# Designing a minibinder for a Variovorax hemerythrin-domain protein

The target is a hemerythrin HHE cation binding domain-containing protein from Variovorax. The site is a mostly helical surface where methionines and other nonpolar residues lie among acidic side chains.

Target sequence: MSAFDNALNHEIASLLASLSERLRPGPLDAPSQQMLHRLREVFSPALAAHDEWLSTQLFPALYESMAGSDAVCIRDMESGMRENHRSLAAQWRALAPLLGSDALPSTDAQALLPSIEPLAALCTHLADFERDELFPMAERLLSDEALARLRS

Starting minibinder, 64 residues: RRKRKHFFLEYLQKNPDSSWPSLFSPEHREALYDRYLAEYRALKARGDDEEALGILAAALALRA

Structure prediction before any mutation:
Amino acid sequence: MSAFDNALNHEIASLLASLSERLRPGPLDAPSQQMLHRLREVFSPALAAHDEWLSTQLFPALYESMAGSDAVCIRDMESGMRENHRSLAAQWRALAPLLGSDALPSTDAQALLPSIEPLAALCTHLADFERDELFPMAERLLSDEALARLRS
Amino acid sequence: RRKRKHFFLEYLQKNPDSSWPSLFSPEHREALYDRYLAEYRALKARGDDEEALGILAAALALRA
Repeated sequence: MSAFDNALNHEIASLLASLSERLRPGPLDAPSQQMLHRLREVFSPALAAHDEWLSTQLFPALYESMAGSDAVCIRDMESGMRENHRSLAAQWRALAPLLGSDALPSTDAQALLPSIEPLAALCTHLADFERDELFPMAERLLSDEALARLRS
Repeated sequence: RRKRKHFFLEYLQKNPDSSWPSLFSPEHREALYDRYLAEYRALKARGDDEEALGILAAALALRA
């Protein structure tokens, strides 16, 4: 089990995936409205806080433990992750005002599936990459002392 | 203890199904591939053969 936690990012991914599945057969229902409420509450602040933690804590610790071509590849990894986080933020900013509002009646919300599904897929992919690859790699590379600092 | 050489590059060799390349758009992967090949050539010219093979493995993963 990884010493790191991105459970909130997985919750966001799960909420988006569940929302898209519930919209497929019809209009927004009460559970979908509850999911939207939670997403509006947490999406932007959680993404911003996580991105900041990666860039100011996790990746700097990795760079201290790496040299040469390793460091080059990891800097490119961070750059790729940050580009994806900016894309998530932009996609959510465009989508969120339309969902569950008078501007888009609940009977028409299904039209947003082509926007929701790629967002859900990207959120899931990034969260899974962290849990399954990045965090286990960091646990193997970083000293116990560095790991303790990152967890607090 | 000294910094680990080739840790990430060894990771990629041991995990051929890694989704690390999917973090990048196809255009970004092409740019990284070209840059990694240039680094490979520079490392070979300096005689850093082990590191050169490592960055080549990363470049090949971007094209896989």

None of these binders has been made or tested, so every structure and effect on binding is a prediction. Each design is compared with the parent sequence, the best one so far, and its swaps carry forward only if predicted binding improves.

## The target's acidic residues and their surroundings

What does S19→R do in binder helix 2, where the serine hydrogen-bonds to target E133 through both backbone and side chain?

Predicted binding is essentially unchanged, so serine stays. Arginine keeps the backbone bond, rests against target H125 and forms salt bridges with D132 and E133. The cost of ordering and partly desolvating a long, charged side chain may cancel their benefit.

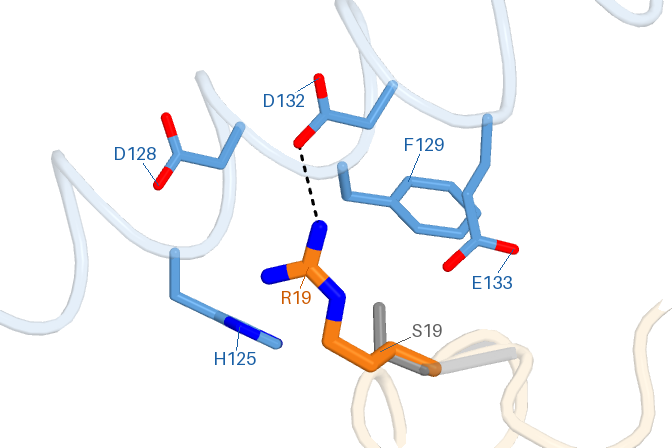
S19→R near target H125, D132 and E133, with the old side chain in gray, the new one in orange and target residues in blue. The close-ups each come from a single predicted structure, whose polar contacts are dashed; the text follows the consensus of the predictions, so the two can differ.

Binder L32, in helix 3, lies against target D76. How does L32→D fare?

Predicted binding is reduced. The aspartate puts a negative charge near D76, and although binder L23 gains contact with target M77, repulsion and the loss of leucine's packing probably count for more.

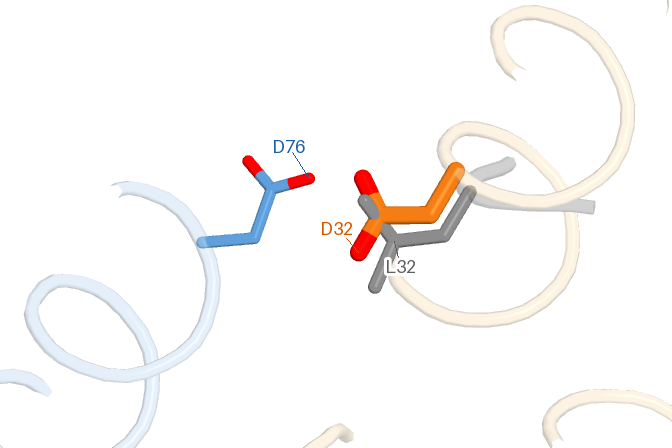
L32→D beside target D76.

In binder helix 1, F8 nestles against target D70, C73, I74, M77 and M137, with a backbone hydrogen bond to D70, while binder Y11 hydrogen-bonds to target E133. What follows from F8→R with Y11→F?

The result is a large predicted loss. R8 forms a salt bridge with D70 and hydrogen-bonds to target S69, but leaves I74, M77 and M137. F11 loses its hydrogen bond and lies against M77, E133 and M137. Taking a ring out of a nonpolar patch is a plausible cause, though either swap could contribute.

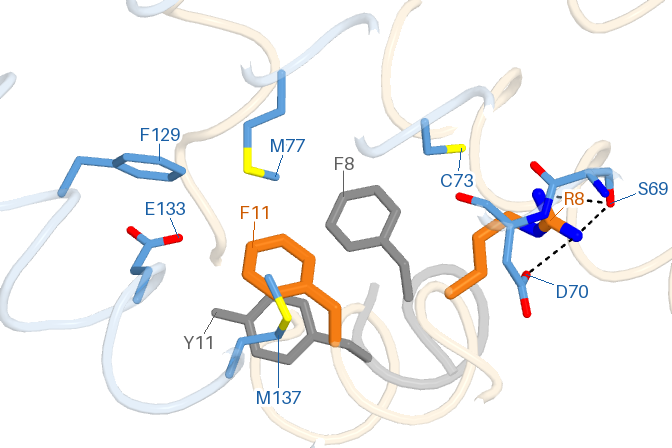
F8→R and Y11→F among target S69, D70, C73, M77, E133 and M137.

What if L32→R puts a positive charge where the binder's leucine meets target D76?

Predicted binding falls. Arginine stays against D76, forms a salt bridge with it and hydrogen-bonds to target S79, while binder L9 loses its backbone bond to target D70. The local contacts look favorable and do not explain the loss. Since both signs of charge do worse, the position may prefer a compact nonpolar side chain.

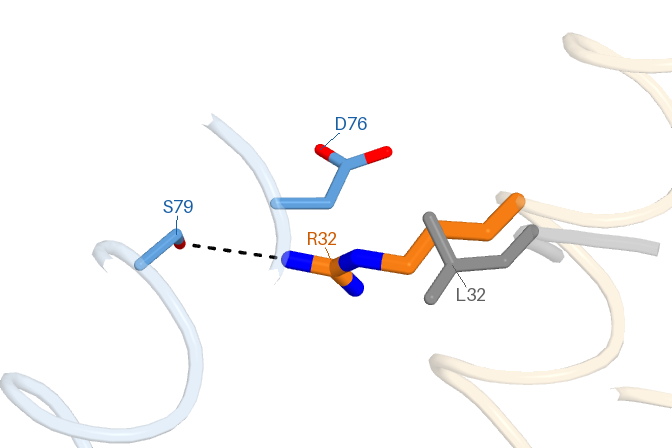
L32→R with target D76 and S79.

Early in helix 1, binder K3 touches target E64, S65, M66 and A67. What is the effect of K3→H?

There is little change in predicted binding, and the parent sequence keeps lysine. Histidine makes no lasting contact with the target, which suggests that the lysine's contacts contribute little.

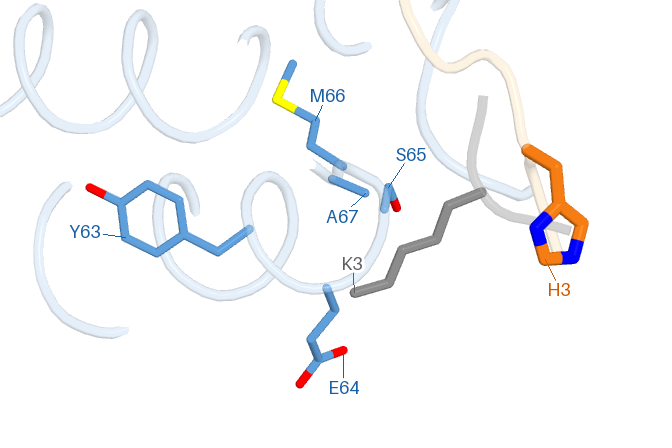
K3→H near target E64, S65, M66 and A67.

## The target helix from D70 to G80

Binder F8 covers the target patch around I74 and M77, and binder F24, in a loop, lies on target D76 and G80. How do F8→Q and F24→Y work together?

Predicted binding is greatly reduced. Q8 touches only target C73, and the backbone bonds from binder positions 8 and 9 to target D70 disappear. Y24 retains the ring's contacts and adds hydrogen bonds to the backbone of D76 and M77. That pattern points toward position 8, without isolating it.

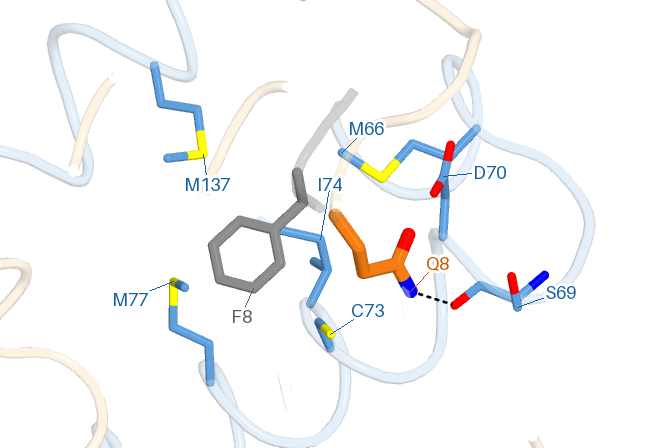
F8→Q with target D70, C73, I74, M77 and M137.

What about F8→L alone, which replaces the binder's ring on that same patch with a smaller nonpolar group?

This brings a predicted loss. Leucine keeps the backbone bond to target D70 and touches C73, but misses I74, M77 and M137. Binder L9 also loses its bond to D70. Being hydrophobic seems insufficient here without the reach and broad face of phenylalanine.

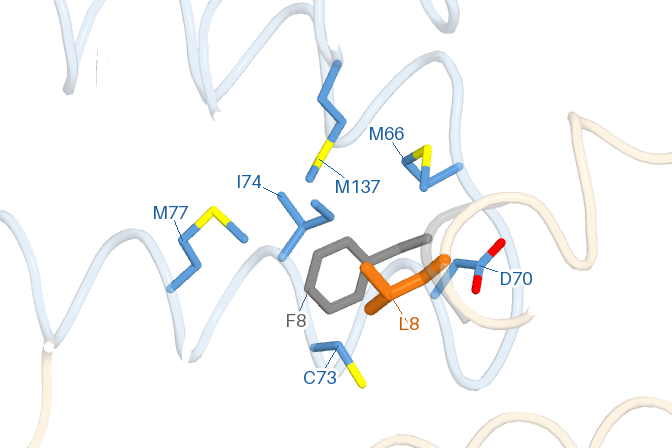
F8→L facing target C73, I74, M77 and M137.

Binder F24 rests on target D76 and G80, and binder R35, in helix 3, forms a salt bridge with D76. What happens with F24→L and R35→Q?

Predicted binding drops sharply. L24 only grazes target C73 and D76, and Q35 has no stable partner on the target. Binder L32 also comes off D76, and binder L23 loses its backbone bond to target N84. The pair probably loosens the whole arrangement around D76, though each swap's share is unknown.

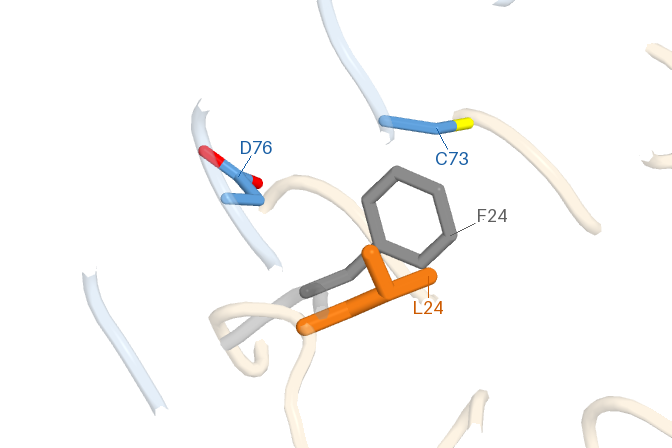
F24→L near target C73 and D76, with the old binder overlaid on the new pose.

How does L32→E, with a longer reach than aspartate, compare with the binder's leucine against target D76?

It reduces predicted binding. Glutamate does preserve contact with D76, but brings like charges together. Aspartate, arginine and glutamate all trail leucine, consistent with a preference for an uncharged, nonpolar residue even beside an acid.

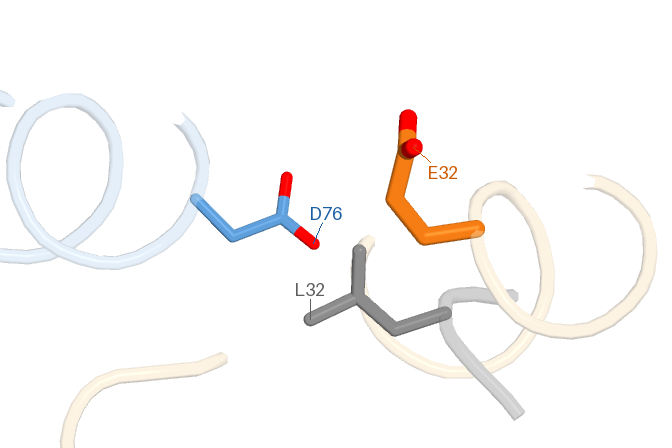
L32→E next to target D76.

Binder H6 and F8 both make backbone hydrogen bonds to target D70, and F8 also spans the nonpolar patch. What comes of H6→F with F8→I?

The pair gives a predicted loss. F6 merely brushes D70. I8 keeps its backbone bond and touches D70 and target C73, but falls short of I74, M77 and M137. This echoes leucine's limited reach, although the bond lost at position 6 may matter too.

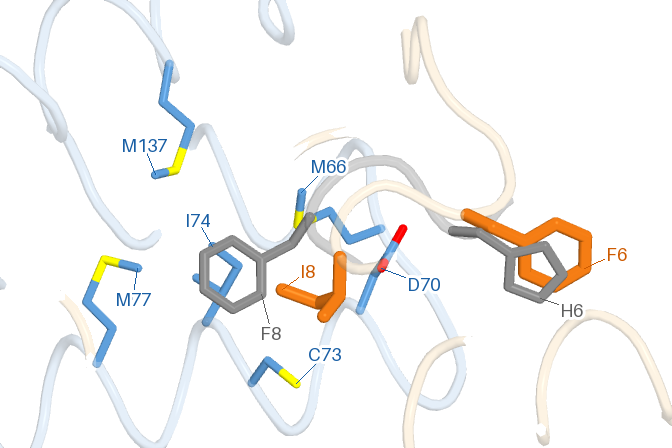
F8→I and H6→F around target D70, C73, I74, M77 and M137.

## Around target D76 and M77

In helix 2, binder W20 leans on target M77 and F129. Where does W20→F leave the design?

Predicted binding stays about level, and the swap is not kept. The smaller ring holds M77 but lets go of F129, and binder S19 loses its side-chain bond to target E133. New packing of binder Y11 against E133 and binder L23 against M77 may compensate.

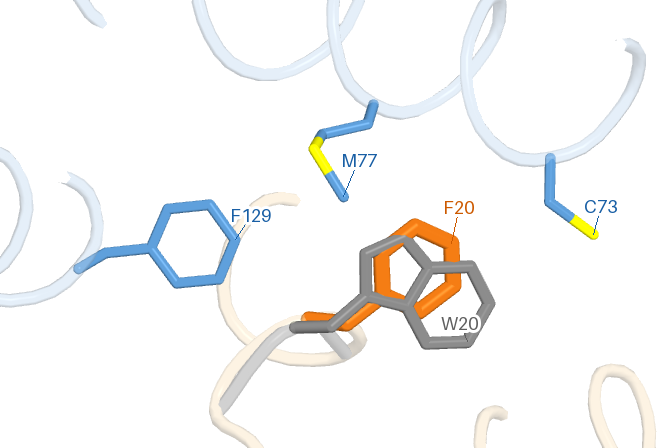
W20→F with target C73, M77 and F129.

The backbone of binder L9 hydrogen-bonds to target D70, while binder F24 covers target D76 and G80. What do L9→V and F24→M do?

Together they reduce predicted binding. Neither new residue holds a consistent contact with the target, although binder W20 gains one with target C73. Valine's branching may disturb helix 1, and methionine may be too flexible to replace a ring. This design cannot separate the two.

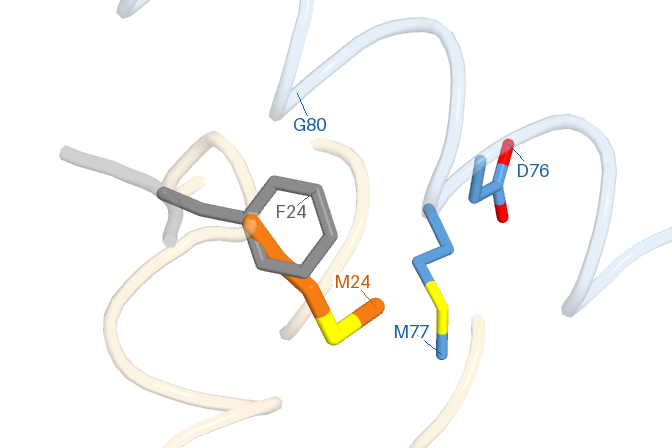
F24→M near target D76, M77 and G80.

What if R35→E reverses the charge on the binder's side of the salt bridge with target D76?

A large predicted loss follows. Glutamate touches target S69 instead, binder Y36 stops packing against D76, and binder R4 leaves target L141 and sits near the like charge of R140. The salt bridge probably both attracts the target and helps seat the binder.

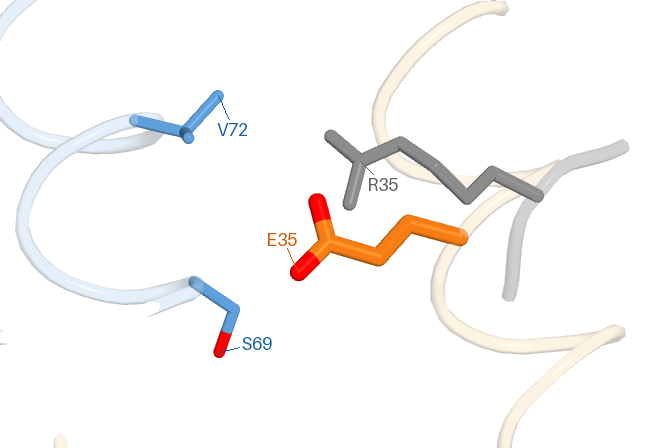
R35→E near target S69 and V72, with the old binder superimposed on the new pose.

Binder F24 and L32 both press against target D76, with F24 also reaching target G80. How does F24→M combine with L32→E?

Predicted binding is greatly reduced. The binder shifts on the target, leaving M24 in faint contact with D76 and E32 skimming target S69 and C73. The loss exceeds that of L32→E alone, suggesting that removing the ring adds to the damage.

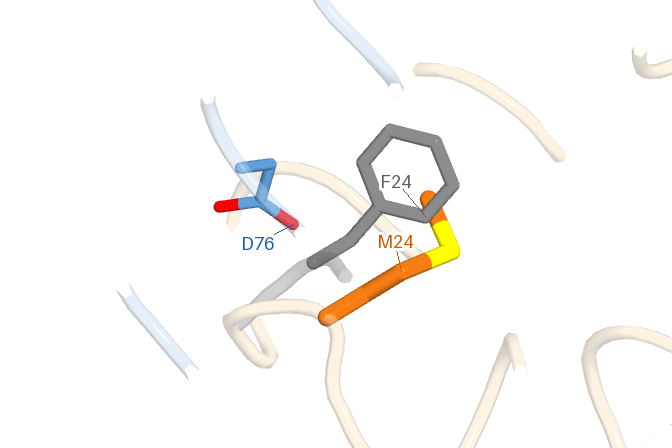
F24→M beside target D76, with the old binder overlaid on the new pose.

## The rim of the site and the binder's loop

What does K3→R do, keeping the positive charge where the binder's lysine touches target E64 through A67?

It leaves predicted binding much the same and is not carried forward. Arginine finds no steady partner, and binder R4 loses contact with target L141. As with histidine, the contacts at position 3 appear dispensable.

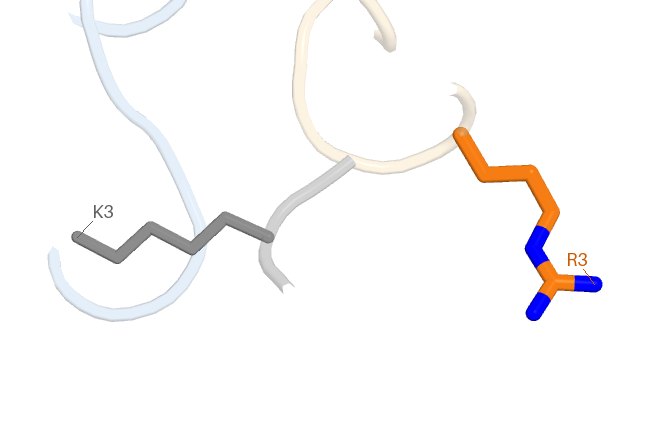
K3→R with the old binder superimposed on the new pose and no target residue near enough to be drawn.

How does F24→M fare by itself, in the binder loop that lies over target D76 and G80?

The single swap produces a predicted loss. Methionine makes only glancing contact with both residues. Glycine has no side chain, so G80 leaves a shallow spot on the target helix that a flat, rigid ring probably covers better than a flexible chain.

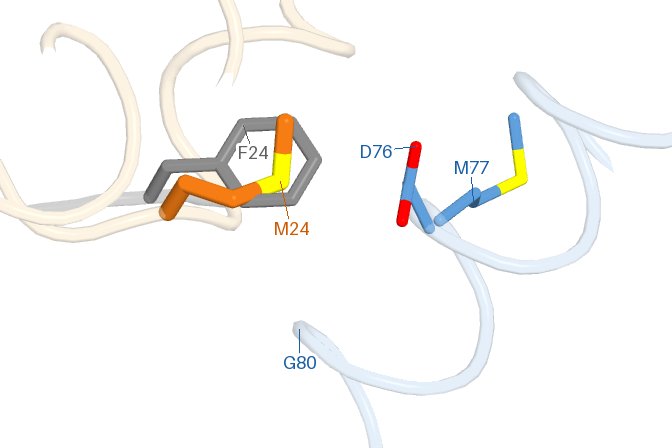
F24→M over target D76, M77 and G80.

In helix 1, binder F7 sits against target M137, R140 and L141 and makes a backbone bond to D70. What is the result of F7→I?

Predicted binding is roughly unchanged, so the parent sequence stands. Isoleucine loses M137 but keeps the other partners, and elsewhere binder E39 gains a hydrogen bond to target S69. Position 7 seems more tolerant of a smaller nonpolar residue than position 8.

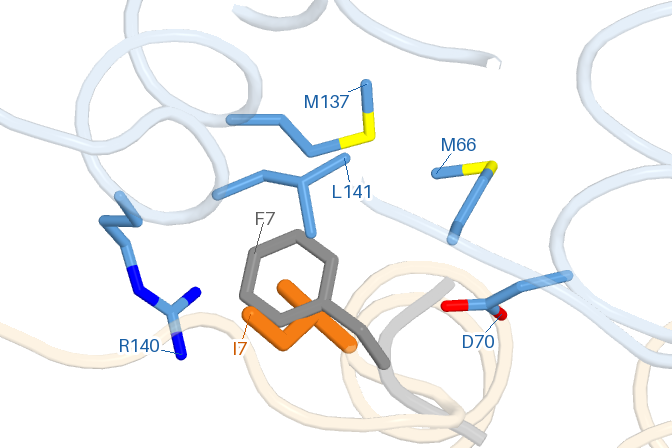
F7→I with target D70, M137, R140 and L141.

Binder R1, at the tip of the chain, has no regular target contact, while binder F7 meets target M137, R140 and L141. What about R1→S with F7→W?

Predicted binding is improved, and both swaps enter the parent sequence. S1 likewise has no steady partner. W7 keeps the phenylalanine's partners and its backbone bond to target D70, while binder W20 loses contact with target F129. The larger ring may cover the same surface more fully, but the contacts do not explain the gain, and neither swap can be credited alone.

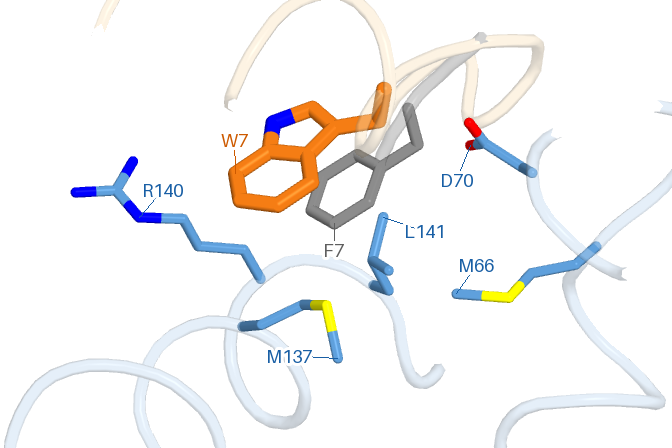
F7→W against target D70, M137, R140 and L141.

In this parent sequence, binder E39 in helix 3 only just reaches target S69. What does E39→R change?

It yields a predicted gain and is kept. Arginine hydrogen-bonds to S69 and lies against both S69 and target V72. Its length probably closes a gap at the rim, and a positive charge in place of a negative one may also suit this acidic site.

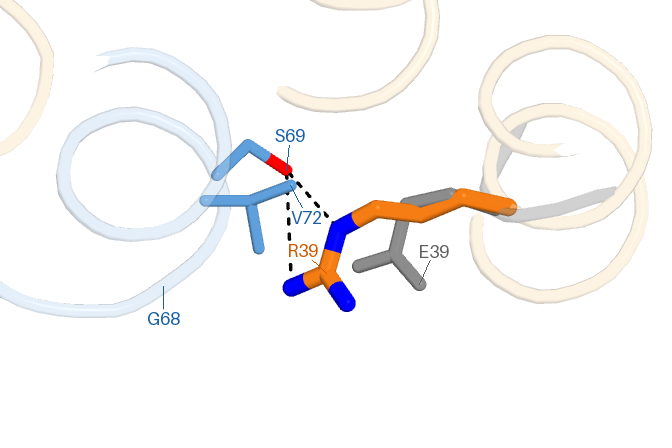
E39→R with target G68, S69 and V72.

## The interface as a whole

The best design carries R1→S, F7→W and E39→R. Its predicted binding is greatly improved over the start, and its interface is modelled with confidence.

Final sequence: SRKRKHWFLEYLQKNPDSSWPSLFSPEHREALYDRYLARYRALKARGDDEEALGILAAALALRA

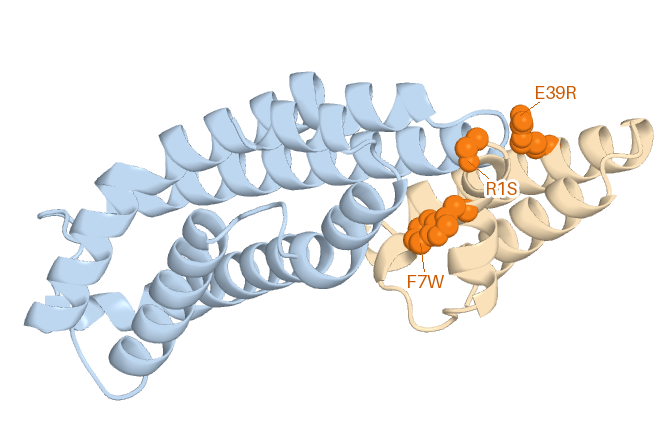
The whole final complex, with the target in pale blue, the binder in pale orange and side chains that differ from the start as orange spheres.

The predictions favor aromatic rings at binder positions 8 and 24. F8 spans the target's C73, I74, M77 and M137, and F24 covers its D76, M77 and G80. Leucine at 8 and methionine at 24 each reduce predicted binding despite being nonpolar. The backbone of binder residues 7 to 9 holds target D70, and every design that loses the bond from position 9 shows a predicted loss.

Around target D76, the favored arrangement is a salt bridge from binder R35 with nonpolar packing from binder L32. At the rim, the predictions prefer arginine to glutamate at binder position 39, and favor tryptophan at 7 when paired with serine at 1. Binder positions 3, 19 and 20 tolerate the swaps tried without a predicted gain.

What the predictions advise against is a smaller or polar residue at 8, an aliphatic chain at 24, a charge of either sign at 32 and an acid at 35. An added salt bridge is no guarantee of better predicted binding, especially when it replaces a well-seated nonpolar side chain.